The starting design was a 114-residue nanobody directed at a DUF4326 domain-containing protein from unclassified Caudoviricetes.

Target sequence: MMATVVNLNKEEYDVYIGRAGYGLDGYYGNPFSIHATDPLFKVNSRTEAIAKHKDYAIRKFNVDAEFRARVIQLYGKRLGCFCHPRGCHGDILAELSNGWNSPLFGRTT

Starting nanobody: QVQLVETGGGLVQPGGSLRLSCTASGFTVGDFFMTWYRQAPGKQRELVAVINSPDDKTNYTDSVRGRFTISRDNTKNMVYLQMNSLKPEDTAVYYCNVFGLSSWGQGTQVTVSS

Modelled complex:
């Protein structure tokens, strides 16, 4: 079963993928924000935040073994965010997890 | 900006060999899961080979296993596809890519025909 993004206000979810807050772990959260204090993550719009996160996530998945392992674990899970069905950073997390689930990357059936 | 340029395609007889090259910029090929895809006329693009980071383990689709070899040269920042025992069904445009990236280079045409 593939990873899917759901609106956590409308559906049950398995993994929270939003930013940290109110006792929720923000590991999968989009670090790019109009509110970011770090200039490396400061952006001017939600659209820019999602676009920059896409490149960031692809690179991190490829080079960071912990991040890769955590994203691979999303396979088959409902990923809860506030933005769905609007485009959100969760889309690339699901794409990476689902794309990795191939025999060529060592996945067993 | 990530860029990938494929070269080395051409016309070859059945049973022949070709070596495709992929020149990468904007990232280090040794740090990434590098892939080769191919797209035959009227068909969907298909994954044919992958080389893992950091262990350099390789895997192949069944139709090319034992005939094709993916490799990389980190000092030149290049990825290769050695294609042996070529068959007409290998005729396609070949693309290299980084795992997860949805943008594609122009590819390189391989035509296997007598």
């Amino acid at each position: 079963m593939m990873a899917t993004v759901v609106n956590l206000n409308k559906e049950e979810y398995d993994v929270y993928i939003g930013r940290a807050g109110y006792g929720l772990d923000g590991y999968y959260g989009n670090p790019f924000s109009i509110h970011a204090t770090d200039p490396l993550f400061k952006v001017n719009s939600r659209t820019e935040a999602i676009a920059k996160h896409k490149d960031y996530a692809i690179r991190k998945f490829n080079v960071d073994a912990e991040f890769r392992a955590r994203v691979i674990q999303l396979y088959g899970k409902r990923l809860g965010c506030f933005c769905h069905p609007r485009g959100c950073h969760g889309d690339i997390l699901a794409e990476l997890s689902n794309g990795w689930n191939s025999p060529l990357f060592g996945r067993t059936t | 900006q990530v860029q990938l340029v494929e070269t080395g395609g051409g016309l070859v007889q059945p049973g022949g060999s070709l070596r495709l090259s992929c020149t990468a910029s904007g990232f280090t090929v040794g740090d990434f899961f590098m892939t080769w895809y191919r797209q035959a006329p009227g068909k969907q693009r298909e994954l044919v080979a992958v080389i893992n980071s950091p262990d350099d383990k390789t895997n192949y689709t069944d139709s090319v296993r034992g005939r094709f070899t993916i490799s990389r040269d980190n000092t030149k920042n290049m990825v290769y596809l050695q294609m042996n025992s070529l068959k007409p069904e290998d005729t396609a445009v070949y693309y290299c890519n980084v795992f997860g990236l949805s943008s594609w280079g122009q590819g390189t045409q391989v035509t296997v025909s007598s």

All structures and binding outcomes were computational predictions, not measurements. Numbering runs sequentially along each chain and follows no antibody scheme.

The nanobody sat across a helical surface and an adjoining loop of the target. In CDR3, F99 nestled among target F61, L96, G99, W100 and F105. In CDR1, F32 lay against target R59, N62 and V63, and F33 against target N62, R68 and W100. Backbone hydrogen bonds joined binder F33 and F99 to target N62, and binder G26 to target R59. Binder T35, L47, V50 and N59 met the target loop around L104 and F105. Each trial edited the best design so far, called the template.

## Trial 1

D55E in CDR2 and L101G in CDR3 were predicted to be deleterious. Binder position 55 made no stable contact in either form, and position 101 only grazed target I58 before and after. Binder G26 lost its hydrogen bond to target R59, but contacts at the edited sites offered no clear explanation.

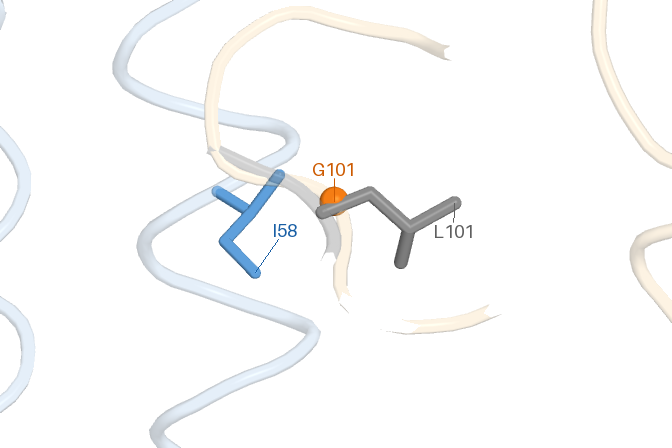
L101G beside target I58, with the old side chain in gray, the new one in orange and the target in blue. In every panel, a dashed line is a polar contact in that particular model; only those that persist from model to model count as bonds in the text.

## Trial 2

With G26L, D31N and F32Y in CDR1 and V50S in CDR2, computed binding went down. Binder L26 lacked the glycine's bond to target R59, and S50 kept target F105 but lost L104. Positions 31 and 32 retained their partners. A small polar serine may have suited the hydrophobic loop poorly, although its effect was not isolated.

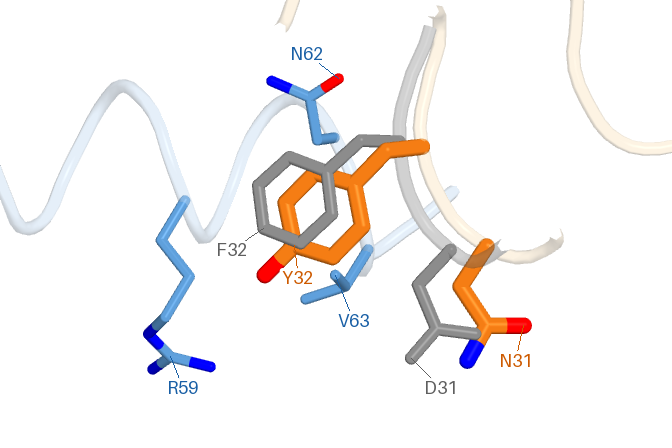
F32Y and D31N with target R59, N62 and V63.

## Trial 3

The combination of G26E, F32E, F33V and N59L was computed to be strongly unfavorable. The variant could not be placed reliably, leaving its contacts unknown. Removing the CDR1 rings that covered target N62 and its neighbors was a plausible cause, though binder positions 26 and 59 had also supplied hydrogen bonds.

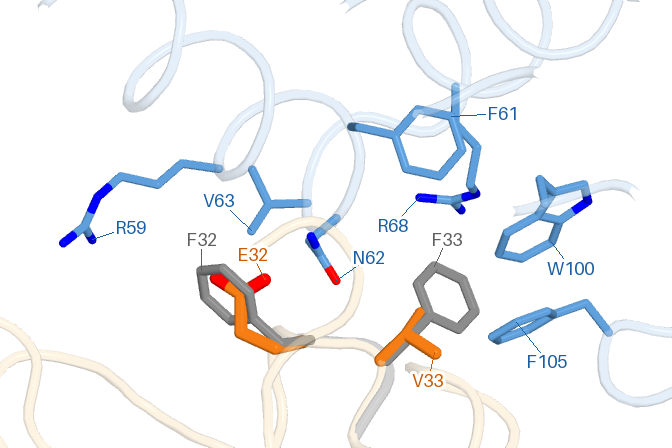
F33V and F32E overlaid on the template's pose, near target N62, V63, R68 and W100.

## Trial 4

The CDR2 edits S53V and D55E lowered computed binding. Neither position held a lasting contact with the target before or after, so the contacts did not account for the decline.

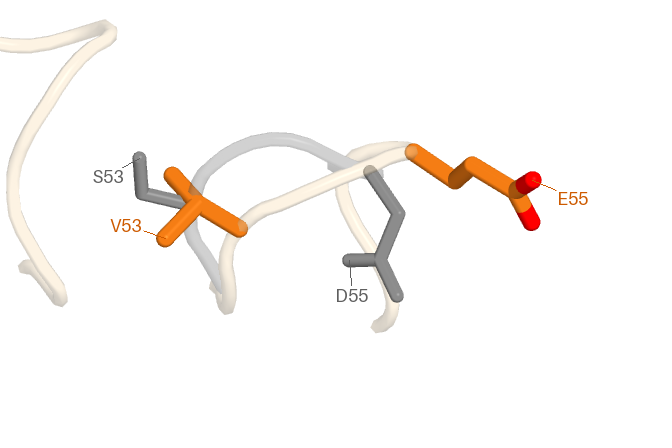
S53V and D55E, with no target residue near enough to be drawn.

## Trial 5

F27E in CDR1 and L101M in CDR3 were predicted to be beneficial, and the variant became the template. Where leucine had only brushed target I58, the longer, more flexible methionine packed against it. Binder F27 had lightly touched target R59, whereas E27 had no stable partner in this model, and the bond from binder G26 to that arginine disappeared. Closer packing at target I58 may have contributed, but neither edit was tested alone.

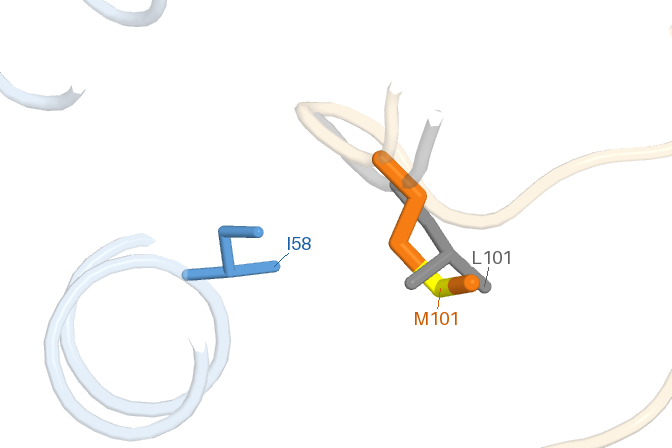
L101M next to target I58.

## Trial 6

Computed binding fell sharply with F32S and F33K. In the template, these CDR1 phenylalanines together covered target R59, N62, V63, R68 and W100; the variant had no dependable pose. The edits probably sacrificed aromatic packing, and the lysine may also have brought a positive charge too near target R68.

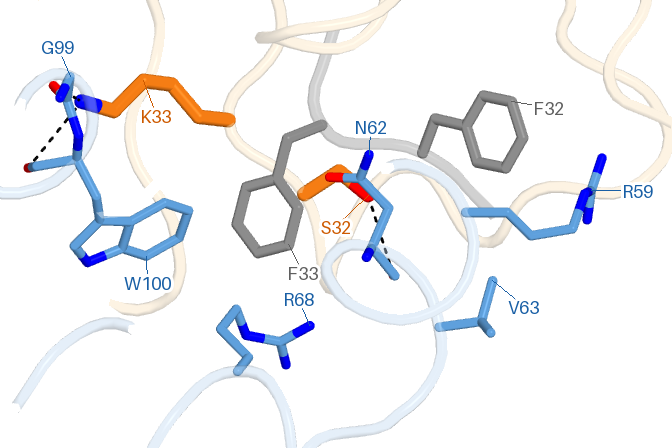
F33K and F32S with target R59, N62, V63, R68 and W100.

## Trial 7

D31I and T35A, both in CDR1, were predicted to be highly deleterious. Binder D31 had only skimmed target N62 and V63, and T35 lay at the edge of target F105. No reliable binding arrangement emerged, and such light contacts did not explain so large a loss.

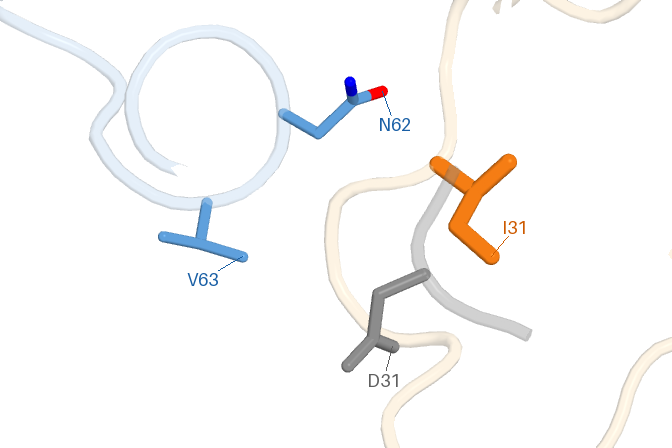
D31I alongside target N62 and V63.

## Trial 8

Together, F33S, N52Y, G100N and S102Y were computed to be very unfavorable. The variant's placement was uncertain. In the template, binder F33 packed against the target helices, G100 lay close to target I58, I92 and L96, and S102 hydrogen-bonded to target K54, while binder N52 had no regular partner. Loss of the ring or crowding by larger CDR3 side chains could have been responsible.

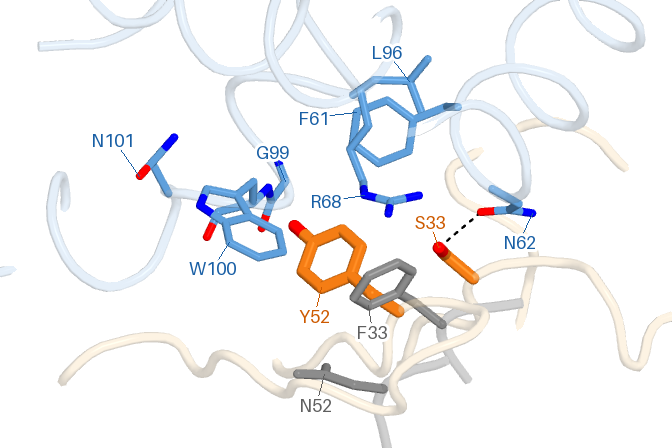
F33S and N52Y with target residues including F61, N62, R68 and W100.

## Trial 9

D31N and F99N drove computed binding steeply down. Binder F99 had filled the largely hydrophobic site formed by target F61, L96, G99, W100 and F105, and the variant found no convincing pose. A short polar asparagine would fill that site poorly, making it a likelier cause than the edit at the peripheral position 31.

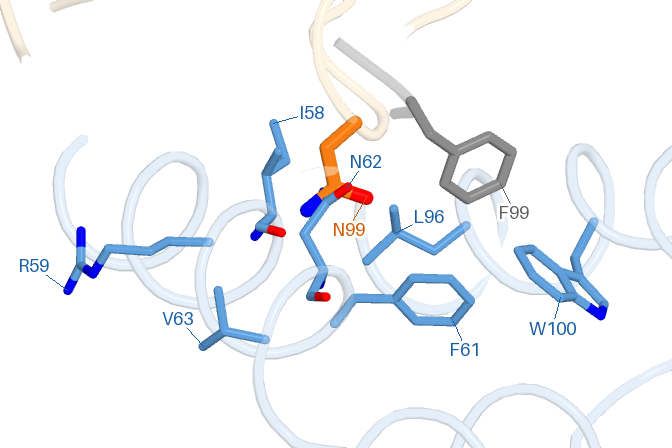
F99N superimposed on the template's pose, near target F61, N62, L96 and W100.

## Trial 10

Computed binding went up with N59E in CDR2 and F99Y, M101Q and S102D in CDR3, and all four edits passed into the template. Binder Y99 kept the phenylalanine's contacts and added hydrogen bonds to the backbone of target L96 and W100, presumably through its hydroxyl. Binder D102 turned a hydrogen bond with target K54 into a salt bridge. Binder E59 gave up the asparagine's contacts with target L104 for packing and a salt bridge with target R107, while Q101 still lay against target I58.

Elsewhere, binder Q1 gained a backbone hydrogen bond to target D55, and binder V50 lost touch with target L104. Charge pairing around a preserved aromatic core was a reasonable explanation, though no single edit could be credited.

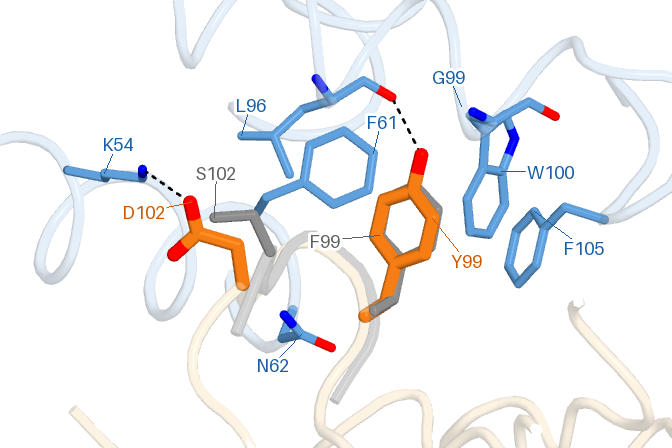
F99Y and S102D with target K54, F61, L96, W100 and F105.

## Trial 11

F33P and N52Q, combined with the reversions Y99F and D102S, were predicted to be severely deleterious. No trustworthy pose was obtained. The reversions removed the tyrosine hydroxyl and the charge facing target K54. Proline lacks both an aromatic ring and a backbone NH, so it may have disrupted the packing and hydrogen bonding of binder position 33 with target N62.

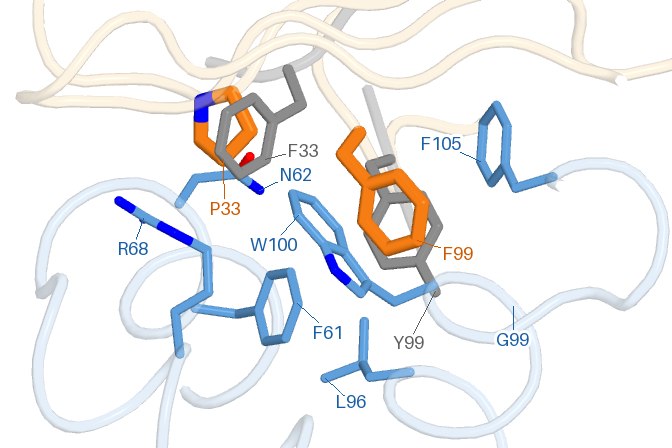
Y99F and F33P among target F61, N62, R68, L96 and W100.

## Trial 12

Y99F and D102S alone were computed to be unfavorable. Binder F99 retained the ring packing but lost the bonds to the backbone of target L96 and W100, and S102 made a hydrogen bond to target K54 in place of the salt bridge. This supported Y99 and D102 as a pair without separating them. It also suggested that F33P, N52Q or both had deepened the loss in trial 11.

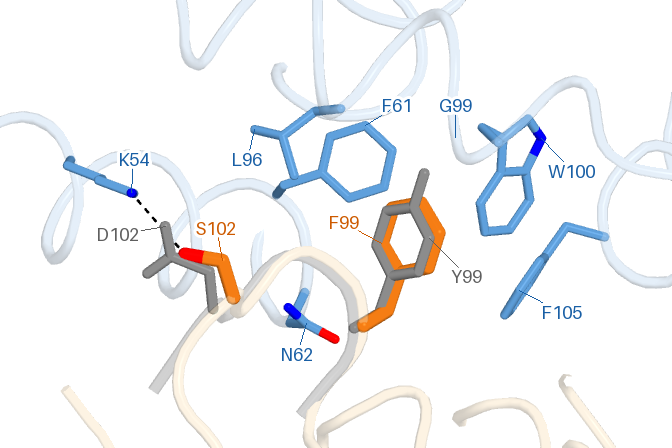
Y99F and D102S with target residues including K54, L96 and W100.

## Trial 13

A large drop in computed binding followed E27I, F33L, V50P and D102R. In this template, binder E27 and D102 formed salt bridges with target R59 and K54, respectively, and V50 rested on target F105. The variant's contacts could not be assigned. Removing both acids, placing arginine opposite a lysine and losing the F33 ring may each have hurt, as might the backbone constraint of proline.

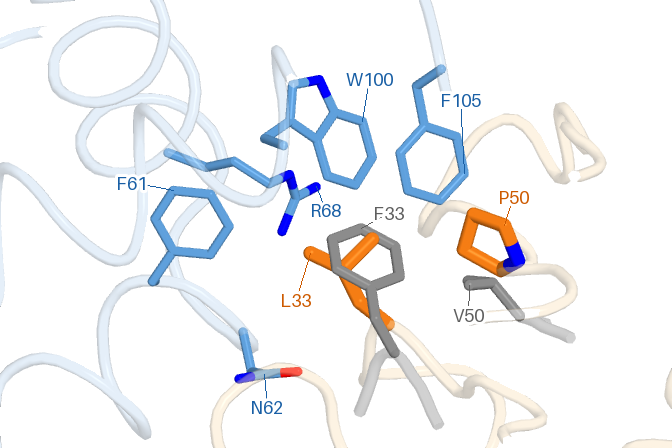
F33L and V50P near target F61, N62, R68, W100 and F105.

## Trial 14

The adjacent CDR3 edits Y99L and G100E were predicted to be strongly deleterious. The model settled on no clear pose. Leucine could offer neither the tyrosine's flat ring nor its hydroxyl, and glutamate probably put bulk and charge where glycine had approached the hydrophobic target residues I58, I92 and L96.

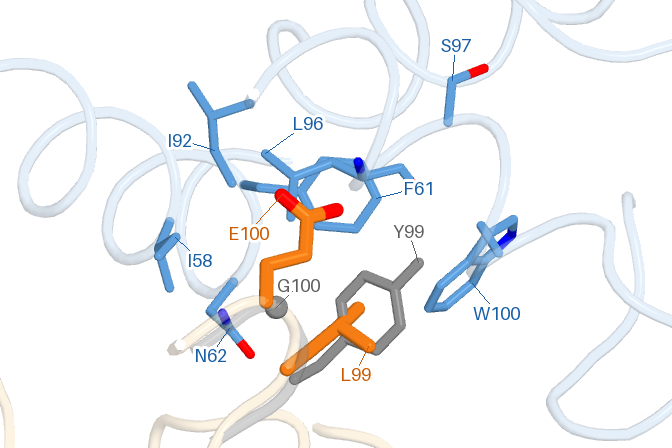
Y99L and G100E laid over the template's pose, near target I58, F61, I92, L96 and W100.

## Trial 15

V50I and K57D in CDR2 were computed to be unfavorable. Isoleucine contacted target F105 as valine had, and binder position 57 had no persistent partner with either charge. The contacts left this result unexplained.

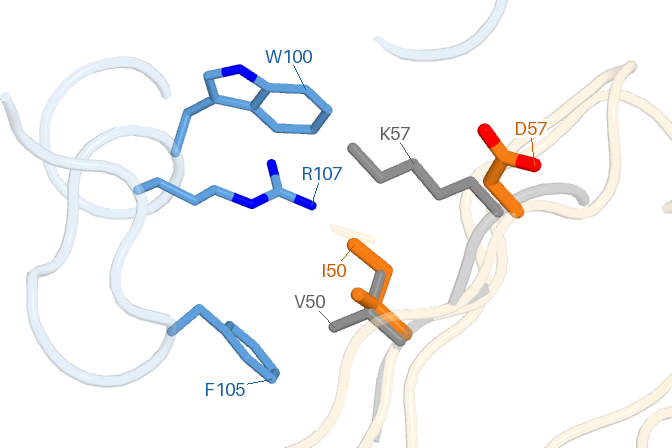
V50I and K57D with target W100, F105 and R107.

## Trial 16

With F32W, F33W, E59K and Y99I, computed binding went far down. The pose shifted. Binder W32 lay against target R59, N62 and V63, W33 newly reached target F61 and I72, and binder V50, N52, K57 and K59 gathered around target W100. However, the salt bridge to target R107 was gone, and binder I99 kept only target F61 and G99, with none of the tyrosine's hydrogen bonds. The new packing apparently did not compensate.

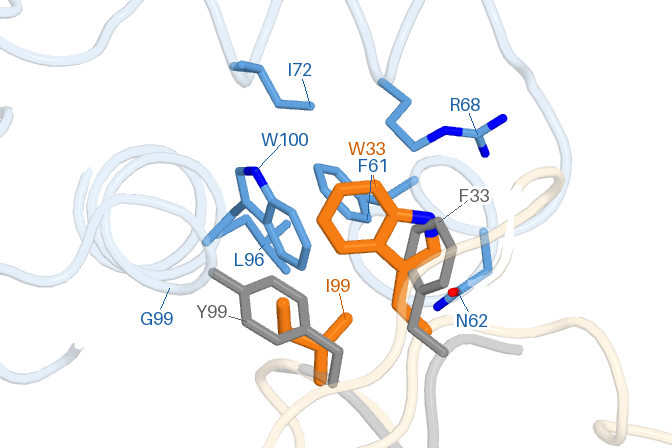
Y99I and F33W with target F61, N62, R68, I72 and W100.

## Final design

The best design came from trial 10 and carried F27E, N59E, F99Y, L101Q and S102D relative to the start. Its predicted binding was far better than that of the starting nanobody, and its interface was modelled with moderate confidence.

Final sequence: QVQLVETGGGLVQPGGSLRLSCTASGETVGDFFMTWYRQAPGKQRELVAVINSPDDKTEYTDSVRGRFTISRDNTKNMVYLQMNSLKPEDTAVYYCNVYGQDSWGQGTQVTVSS

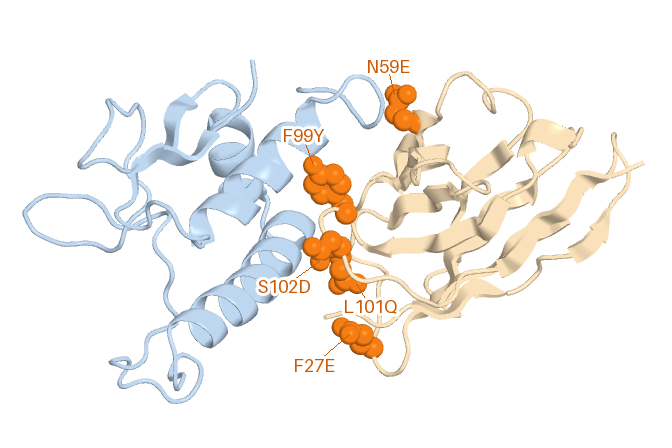
The final complex, with the target in pale blue, the binder in pale orange and side chains that differ from the start as orange spheres.

## What the predictions favored

The predictions favored an aromatic core at binder positions 32, 33 and 99. F32 and F33 covered the surface around target N62, while Y99 filled the site lined by target F61, L96, W100 and F105 and bonded to its backbone. Around this core, acidic side chains at binder positions 27, 59 and 102 paired with target R59, R107 and K54, respectively. Hydrophobic binder L47 and V50 covered the target loop, and a long, flexible methionine or glutamine at position 101 reached target I58.

Every variant with a nonaromatic residue at binder position 33 or 99 had much weaker predicted binding. So did those that enlarged binder G100 or put a positive charge at position 59 or 102, and the D31I and T35A pair suggested that lightly contacting positions were not necessarily free to change. Because edits always came in groups, these preferences at individual positions remained inferences.